Target: YcgL domain-containing protein HCH_02617 from Hahella chejuensis.

Target sequence: MTPDRRLISIFRSSKKEEMYVYVDKKQGVGALPEALLQLFGKPQHVFDLLLTKEKPLARADAAEVMSAIDEKGFYLQMPPVQDDYMMDVVRAREQTPAVGRKDLDD

Starting antibody Fv, with heavy (HC) and light (LC) chains each numbered sequentially: VH: QVQLVQSGAEVKKPGASVKVSCKASGYAFLYRNINWMRQAPGQGLEWMGWIKASNGETTYADKFQGRVTFTLDTSISTAYMELSRLRSDDTAVYYCARQRPFSNLLDYWGQGTLVTVSS VL: DVVMTQSPLSLPVTLGQPASISCRSSQSLLYEGLNNLLHWYLQKPGQSPQLLIYLASDRESGVPDRFSGSGSGTDFTLKISRVEAEDVGVYYCMQGLQTPFTFGQGTKLEIK

Folding the sequences together gives this model.
Amino acid sequence: MTPDRRLISIFRSSKKEEMYVYVDKKQGVGALPEALLQLFGKPQHVFDLLLTKEKPLARADAAEVMSAIDEKGFYLQMPPVQDDYMMDVVRAREQTPAVGRKDLDD
Amino acid sequence: QVQLVQSGAEVKKPGASVKVSCKASGYAFLYRNINWMRQAPGQGLEWMGWIKASNGETTYADKFQGRVTFTLDTSISTAYMELSRLRSDDTAVYYCARQRPFSNLLDYWGQGTLVTVSS
Amino acid sequence: DVVMTQSPLSLPVTLGQPASISCRSSQSLLYEGLNNLLHWYLQKPGQSPQLLIYLASDRESGVPDRFSGSGSGTDFTLKISRVEAEDVGVYYCMQGLQTPFTFGQGTKLEIK
């Protein structure tokens, strides 16, 4: 019965490159815990979008984003360089992950 | 500390080619597109195209289609722009810039590379 | 292509006075009813362009609050509430809606 669409705002960290939060637009940065804000710094608005579970996102799974917002009020996207096997693939320049992430584009 | 550092100024004759490099640091290179712009002396900014660092896909502005090629060397986080069959009106400062996702704004720019084409 | 038209092209301003720059696009830049994909850059003399305002009205980090942007759809405005000497340079609007990305002609701001 409930529509499975959400109006989302995306913010980036002022302290960490490539760290983002996704929140319900009505709640905005008010959905973020104070402890997270201390690590995250002043949130800088990136974009607003209408999110569905099927919407393709370059670096996030839309269904996972929506679930996290339901559970916690936000989705935290960590910087991408923490995957050691992906670092080895990047250094080799030719590999994509075996799990079918062929469209890891921006 | 995001930084884009370009190769030095070039002087070329009509009919030659030039290849400008753009070395990126301070961010995950594969996750951002690199755009190329140029600016003729005393003129405005002109977008030439972009390359996806993740897979090498390119989009060229129609004006440059057939004369420009963008390439990457991901092992050294570097993008290249090659412009062929140079003419005097290709004299310009050439810029690389990093694209922000979603909005397509250009948040960090290289210092620029002057290419002078004269006989 | 989306044509971006700035006015004025030359803007002499007295120090401490306000300045206003207009940018018009040949088609709406409002994407999905949510974001205006219109960005403002300043190119100071001898420097690369730097981002000032994005999505029509959002101020980039480190940009003084005397800079503000407004507008939606096809008509946009950049305002400087009190011009300072370091504001001299050429201002460009840019659309990020569709390739080819296009810039306005530039507005040269100078102190008179």
């Amino acid at each position: 019965m409930t529509p499975d669409r959400r109006l989302i705002s995306i913010f980036r960290s002022s302290k960490k490159e490539e760290m983002y939060v996704y929140v319900d637009k009505k709640q905005g940065v008010g959905a973020l815990p104070e402890a997270l804000l201390q690590l995250f710094g002043k949130p800088q608005h990136v974009f607003d979008l209408l999110l569905t579970k099927e919407k393709p996102l370059a670096r996030a799974d839309a269904a996972e984003v929506m679930s996290a917002i339901d559970e916690k009020g936000f989705y935290l996207q960590m910087p991408p360089v923490q995957d050691d096997y992906m670092m080895d693939v990047v250094r080799a320049r030719e590999q994509t992950p075996a799990v079918g992430r062929k469209d890891l584009d921006d | 500390q995001v930084q884009l550092v370009q190769s030095g100024a070039e002087v070329k004759k009509p009919g030659a080619s030039v290849k400008v490099s753009c070395k990126a640091s301070g961010y995950a290179f594969l996750y951002r597109n690199i755009n190329w712009m140029r600016q003729a002396p005393g003129q405005g900014l002109e977008w030439m195209g972009w390359i996806k660092a993740s897979n090498g896909e390119t989009t060229y502005a129609d004006k440059f289609q057939g004369r420009v090629t963008f390439t990457l060397d991901t092992s050294i986080s570097t993008a290249y722009m090659e412009l062929s069959r140079l003419r005097s009106d290709d004299t310009a400062v050439y810029y690389c810039a990093r694209q922000r996702p979603f909005s397509n704004l250009l948040d960090y720019w290289g210092q620029g590379t002057l290419v002078t084409v004269s006989s | 292509d989306v044509v971006m038209t700035q006015s004025p092209l030359s803007l002499p301003v007295t120090l401490g006075q306000p300045a206003s720059i207009s940018c018009r696009s040949s088609q709406s830049l409002l994407y999905e009813g949510l974001n205006n994909l219109l960005h403002w850059y300043l190119q100071k003399p001898g420097q690369s362009p730097q981002l000032l305002i994005y999505l029509a009205s959002d101020r980039e980090s480190g940009v003084p609050d005397r800079f503000s942007g407004s507008g939606s759809g096809t008509d946009f405005t950049l305002k400087i509430s009190r011009v300072e000497a370091e504001d001299v340079g050429v201002y460009y609007c840019m659309q990020g809606l569709q390739t080819p990305f296009t810039f306005g002609q530039g507005t040269k701001l100078e102190i008179k």

All structures and outcomes here come from computational prediction, and none was measured in an assay.

## Trial 1: LC Leu37

LC Leu37, in CDR-L1, rests against target Phe47. What does methionine in place of Leu37 do?

Prediction: The design scores level with the start, which remains the current lead. The pose shifts, but methionine still meets Phe47, so either hydrophobic side chain seems to serve.

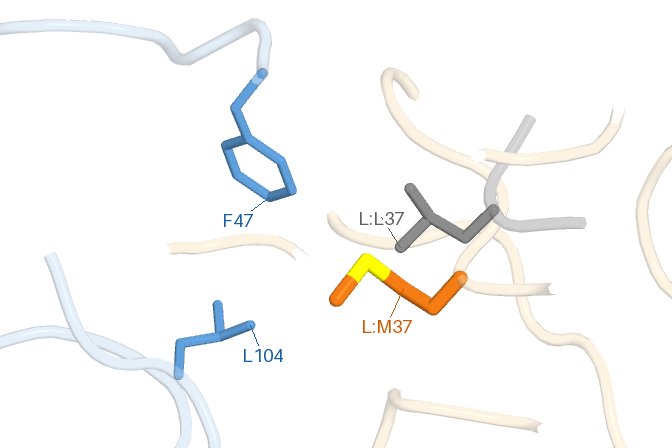
Methionine (orange) in place of LC Leu37 (gray), with target Phe47 and Leu104 (blue). Each close-up shows one of several predicted models, with close polar atoms joined by dashes; the text goes by what most predictions agree on, which may be fewer bonds.

## Trial 2: LC Thr99

LC Thr99, in CDR-L3, has no lasting contact with the target. How does valine in place of Thr99 fare?

Prediction: It scores slightly below the current lead. Valine touches target Asp105 and hydrogen-bonds to it through the backbone, but the binder moves and LC Ser61 loses its bond to target Gln44. Losses elsewhere may outweigh the gain.

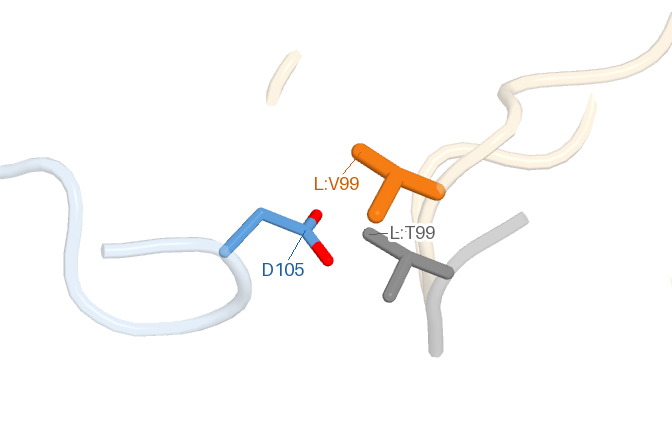
Valine in place of LC Thr99, with target Asp105.

## Trial 3: LC Tyr54

Framework residue LC Tyr54 hydrogen-bonds to the backbone of target His45. What follows from histidine in place of Tyr54?

Prediction: The variant is predicted to bind worse. Histidine only grazes His45, probably because it is too short to reach where the tyrosine hydroxyl does.

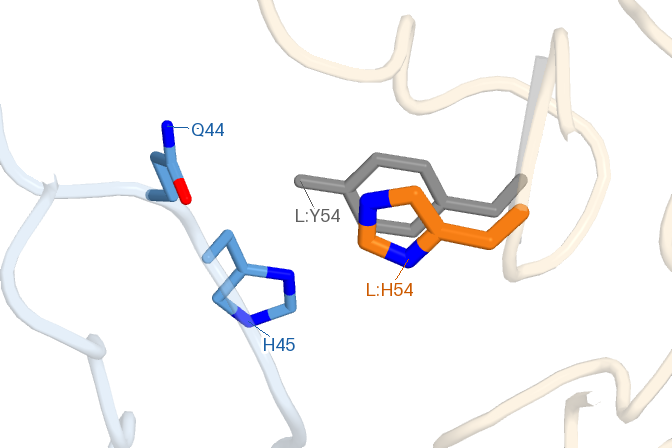
Histidine in place of LC Tyr54, with target Gln44 and His45.

## Trial 4: HC Ala28 and LC Leu37

HC Ala28, in CDR-H1, just brushes target Pro80, while LC Leu37 meets target Phe47. What about proline in place of Ala28 together with methionine in place of Leu37?

Prediction: The pair scores above the start and becomes the current lead. In a shifted pose, proline lies against target Glu18 and Pro80, methionine stays on Phe47, and HC Arg32 gains a salt bridge to target Glu17. Since methionine alone made little difference, proline is the likelier cause, perhaps by filling space and stiffening the loop.

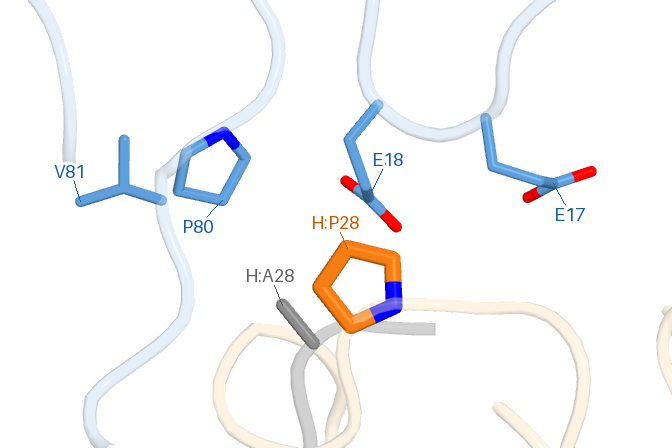
Proline in place of HC Ala28, with target Glu17, Glu18, Pro80 and Val81.

## Trial 5: LC Asp58

LC Asp58, in CDR-L2, hydrogen-bonds to target His45. What happens with glutamine in place of Asp58?

Prediction: Modelled binding is about the same, and the edit is not kept. Glutamine hardly reaches His45, so either that bond matters little or new CDR-H1 contacts in the altered pose compensate.

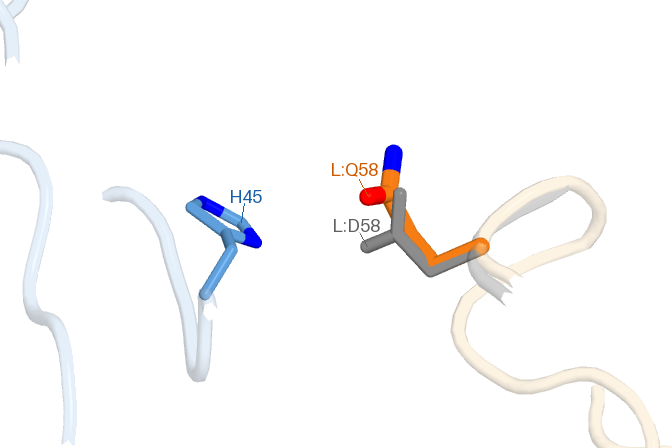
Glutamine in place of LC Asp58, with target His45 and the old binder overlaid on the new pose.

## Trial 6: LC Glu60

LC Glu60, also in CDR-L2, forms a salt bridge with target Arg12. How does tyrosine in place of Glu60 compare?

Prediction: It probably scores below the current lead. Tyrosine finds no stable partner, and the lost charge pairing would explain a decline.

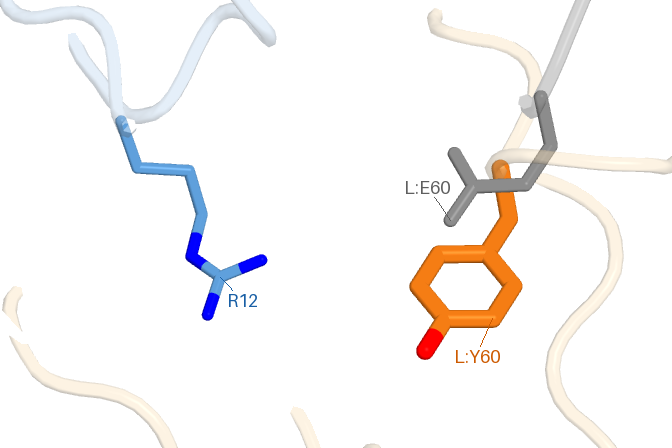
Tyrosine in place of LC Glu60, with target Arg12.

## Trial 7: LC Asn35

LC Asn35, in CDR-L1, sits against target Phe47 and Asp48 and hydrogen-bonds to the Asp48 backbone. What does lysine in place of Asn35 bring?

Prediction: This design is predicted to bind far worse, and it cannot be placed reliably on the target. Despite the nearby acid, the site likely needs a compact amide that bonds to the backbone.

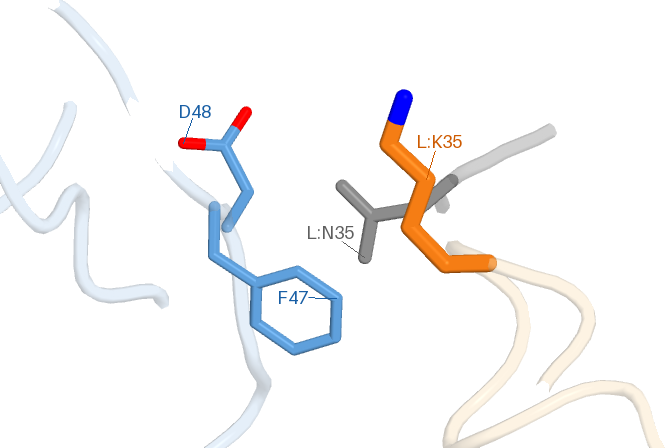
Lysine in place of LC Asn35, with target Phe47 and Asp48.

## Trial 8: HC Phe102

HC Phe102, in CDR-H3, presses on target Ile10 and Phe47. What is the effect of tryptophan in place of Phe102?

Prediction: The two score about alike, and phenylalanine stays. Tryptophan keeps both contacts and adds target Tyr20 and Val46, but the pose changes and some other HC contacts lapse. The patch appears to accept a larger ring without rewarding it.

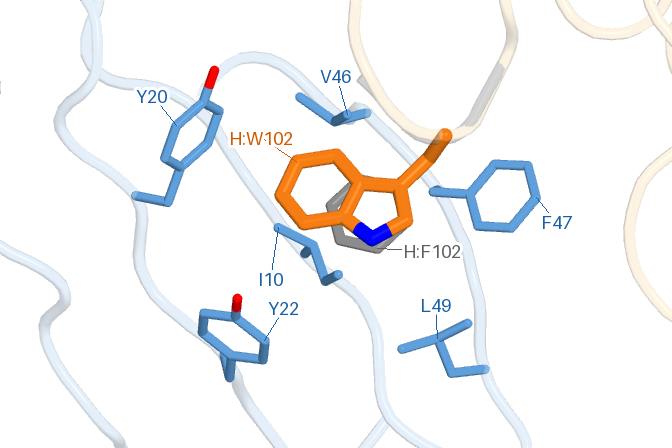
Tryptophan in place of HC Phe102, with target Ile10, Tyr20, Val46 and Phe47.

## Trial 9: HC Phe102 and LC Asn35

Both residues touch target Phe47, and Asn35 also bonds to the target backbone. What comes of valine in place of HC Phe102 with phenylalanine in place of LC Asn35?

Prediction: The result scores far below the current lead, with no trustworthy pose. Valine offers less packing surface and the phenylalanine ring cannot make asparagine's hydrogen bond, so either or both could be responsible.

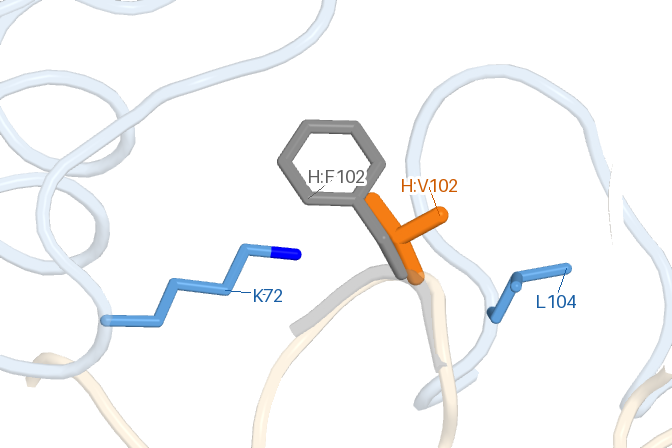
Valine in place of HC Phe102, with target Lys72 and Leu104 and the old binder overlaid on the new pose.

## Trial 10: LC Leu34

LC Leu34, in CDR-L1, nestles among target Leu7, Asp48 and Leu49. How does methionine in place of Leu34 do?

Prediction: It is predicted to bind worse. Methionine retains those neighbors and adds target Leu50, so the contacts do not explain the drop.

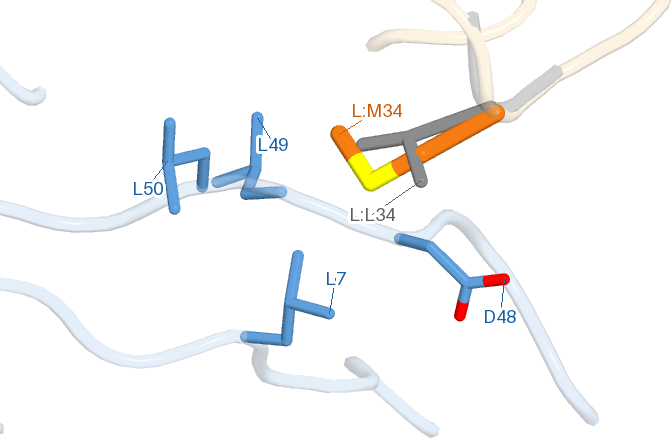
Methionine in place of LC Leu34, with target Leu7, Asp48, Leu49 and Leu50 and the old binder overlaid on the new pose.

## Trial 11: HC Arg100

HC Arg100, in CDR-H3, lies against target Arg12, another positive residue. What changes with glutamate in place of Arg100?

Prediction: The design is predicted to bind better and takes over as the current lead. Glutamate only skims target Val46, while the pose adjusts and LC Tyr54 and Arg59 gain hydrogen bonds to target Gln44. Glutamate makes no salt bridge, so relief of charge repulsion is the likely benefit.

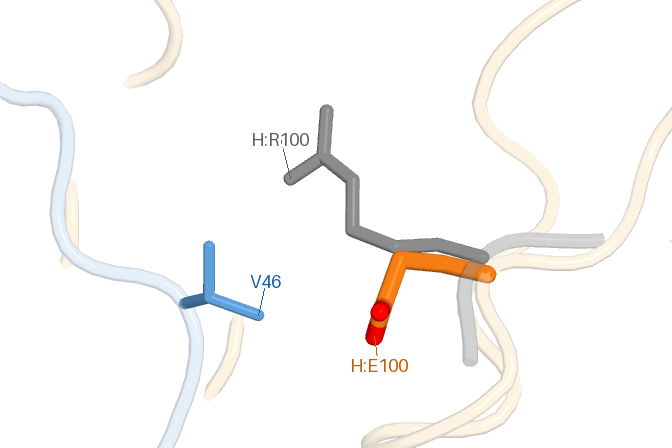
Glutamate in place of HC Arg100, with target Val46 and the old binder overlaid on the new pose.

## Trial 12: HC Pro28

HC Pro28 contacts target Glu18 and Pro80. Where does tyrosine in place of Pro28 leave the design?

Prediction: It scores slightly above the current lead and replaces it. Tyrosine holds both contacts and extends to target Pro79 and Tyr85, and in the shifted pose HC Leu30 meets target Asp88 and Ala92. A broad aromatic face plausibly suits these proline and tyrosine rings.

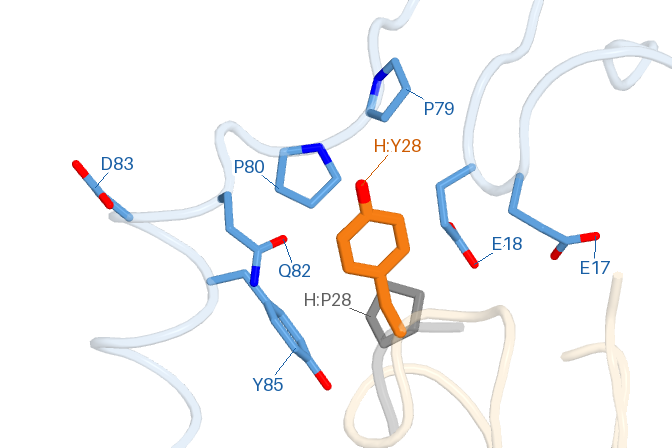
Tyrosine in place of HC Pro28, with target Glu18, Pro79, Pro80 and Tyr85.

## Trial 13: HC Gly56 and LC Leu34

HC Gly56, in CDR-H2, scarcely reaches target Thr96, while LC Leu34 touches target Leu7, Asp48 and Leu49. What about methionine in place of Gly56 plus asparagine in place of Leu34?

Prediction: The pair scores on a par with the current lead, and neither edit is retained. Asparagine loses leucine's contacts, and methionine only brushes target Ala92, Gln95 and Pro97. New contacts between HC Asn55 and target Gln95 may offset the loss.

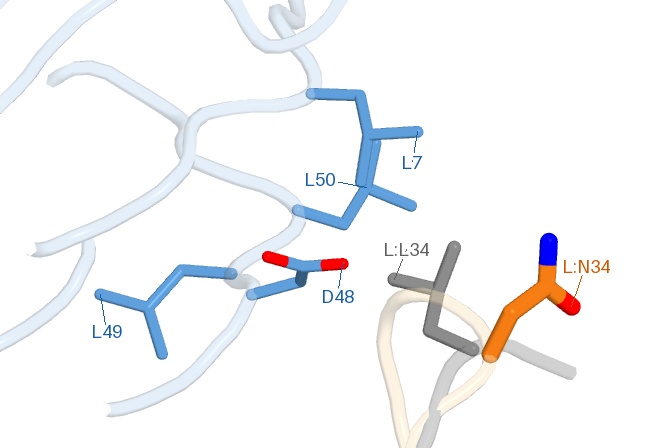
Asparagine in place of LC Leu34, with target Leu7, Asp48, Leu49 and Leu50.

## Trial 14: HC Arg32 and LC Asn35

HC Arg32, in CDR-H1, forms salt bridges with target Glu17 and Glu18 and a hydrogen bond with target Tyr20. LC Asn35 bonds to the backbone of target Asp48. How do tyrosine in place of Arg32 and lysine in place of Asn35 fare together?

Prediction: They score far below the current lead, and no dependable pose emerges. The lysine alone already caused a large drop, so the cost of losing arginine is unknown.

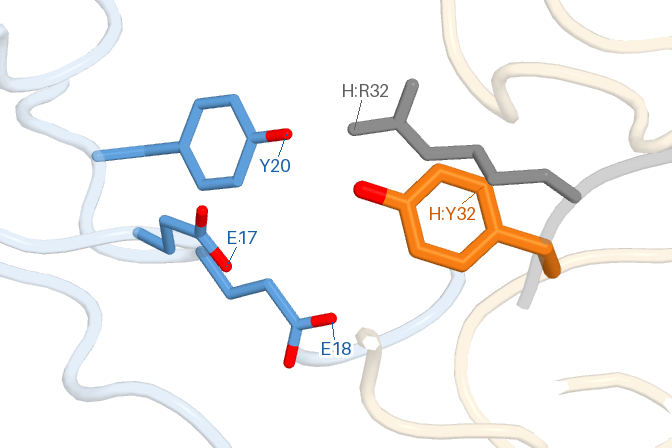
Tyrosine in place of HC Arg32, with target Glu17, Glu18 and Tyr20.

## Trial 15: HC Glu100 and Ser103

In CDR-H3, Glu100 lightly touches target Val46 and Ser103 rests on target Phe47. What results from lysine in place of Glu100 with tryptophan in place of Ser103?

Prediction: The variant is predicted to bind far worse, and its placement is uncertain. Lysine may restore repulsion with target Arg12 and tryptophan may crowd Phe47, but their effects cannot be separated.

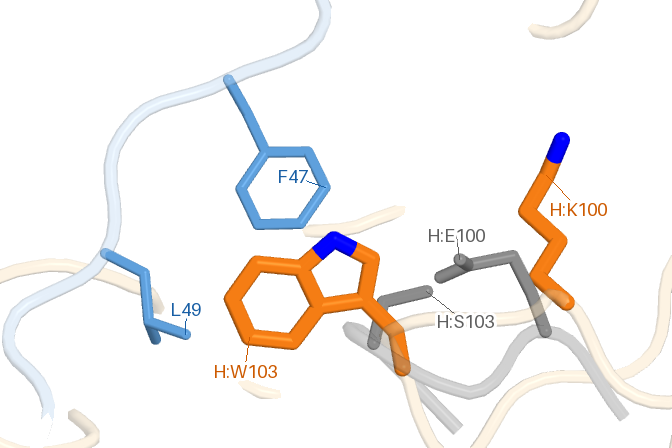
Tryptophan in place of HC Ser103 and lysine in place of HC Glu100, with target Phe47 and Leu49 and the old binder overlaid on the new pose.

## Trial 16: HC Tyr28 and Asn55

HC Tyr28 spans target Glu18, Pro79, Pro80 and Tyr85, while HC Asn55, in CDR-H2, grazes target Thr96. What do alanine in place of Tyr28 and serine in place of Asn55 do?

Prediction: Together they score below the current lead. Alanine keeps only Pro80, serine has no regular partner, and HC Phe29 and Leu30 lose backbone hydrogen bonds to target Tyr85. Removing the ring is the likelier cause, though it is not tested alone here.

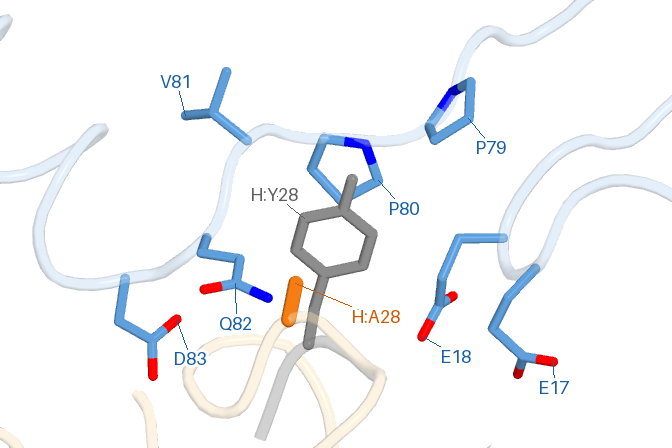
Alanine in place of HC Tyr28, with target Glu18, Pro79, Pro80 and Asp83.

## What does this target want from a binder?

The best design, from trial 12, is predicted to bind far better than the start. It carries tyrosine in place of HC Ala28, glutamate in place of HC Arg100 and methionine in place of LC Leu37.

Final sequence: VH: QVQLVQSGAEVKKPGASVKVSCKASGYYFLYRNINWMRQAPGQGLEWMGWIKASNGETTYADKFQGRVTFTLDTSISTAYMELSRLRSDDTAVYYCARQEPFSNLLDYWGQGTLVTVSS VL: DVVMTQSPLSLPVTLGQPASISCRSSQSLLYEGLNNMLHWYLQKPGQSPQLLIYLASDRESGVPDRFSGSGSGTDFTLKISRVEAEDVGVYYCMQGLQTPFTFGQGTKLEIK

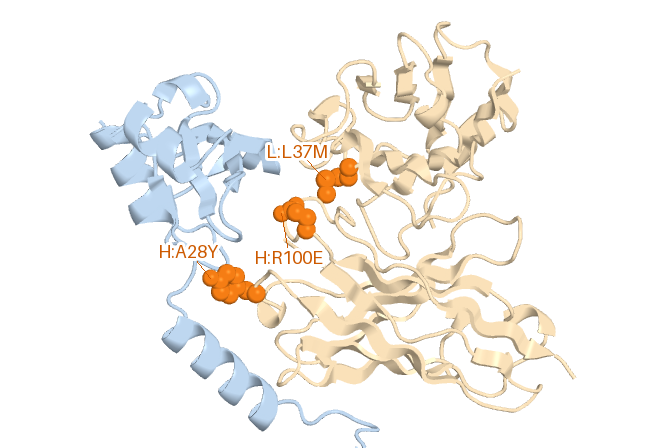
The final complex, with the target pale blue, the binder pale orange and side chains that differ from the start as orange spheres.

The predictions favor close packing around target Phe47, with an aromatic ring at HC 102 and leucine or methionine at LC 37. They also favor side chains that hydrogen-bond to the backbone of that target strand: asparagine at LC 35 and tyrosine at LC 54.

Near target Arg12, they prefer glutamate to arginine at HC 100, and probably favor keeping LC Glu60. Target Glu17 and Glu18 pair with HC Arg32, and Glu17 also with HC Arg98, though neither arginine is tested alone. At HC 28, a ring that covers target Glu18 and Pro80 does well, with tyrosine slightly ahead of proline.

The predictions argue most strongly against lysine at LC 35, and also against histidine at LC 54 and methionine at LC 34. Two combinations score very poorly as well: valine at HC 102 with phenylalanine at LC 35, and lysine at HC 100 with tryptophan at HC 103. Extra contacts alone do not reliably improve predicted binding.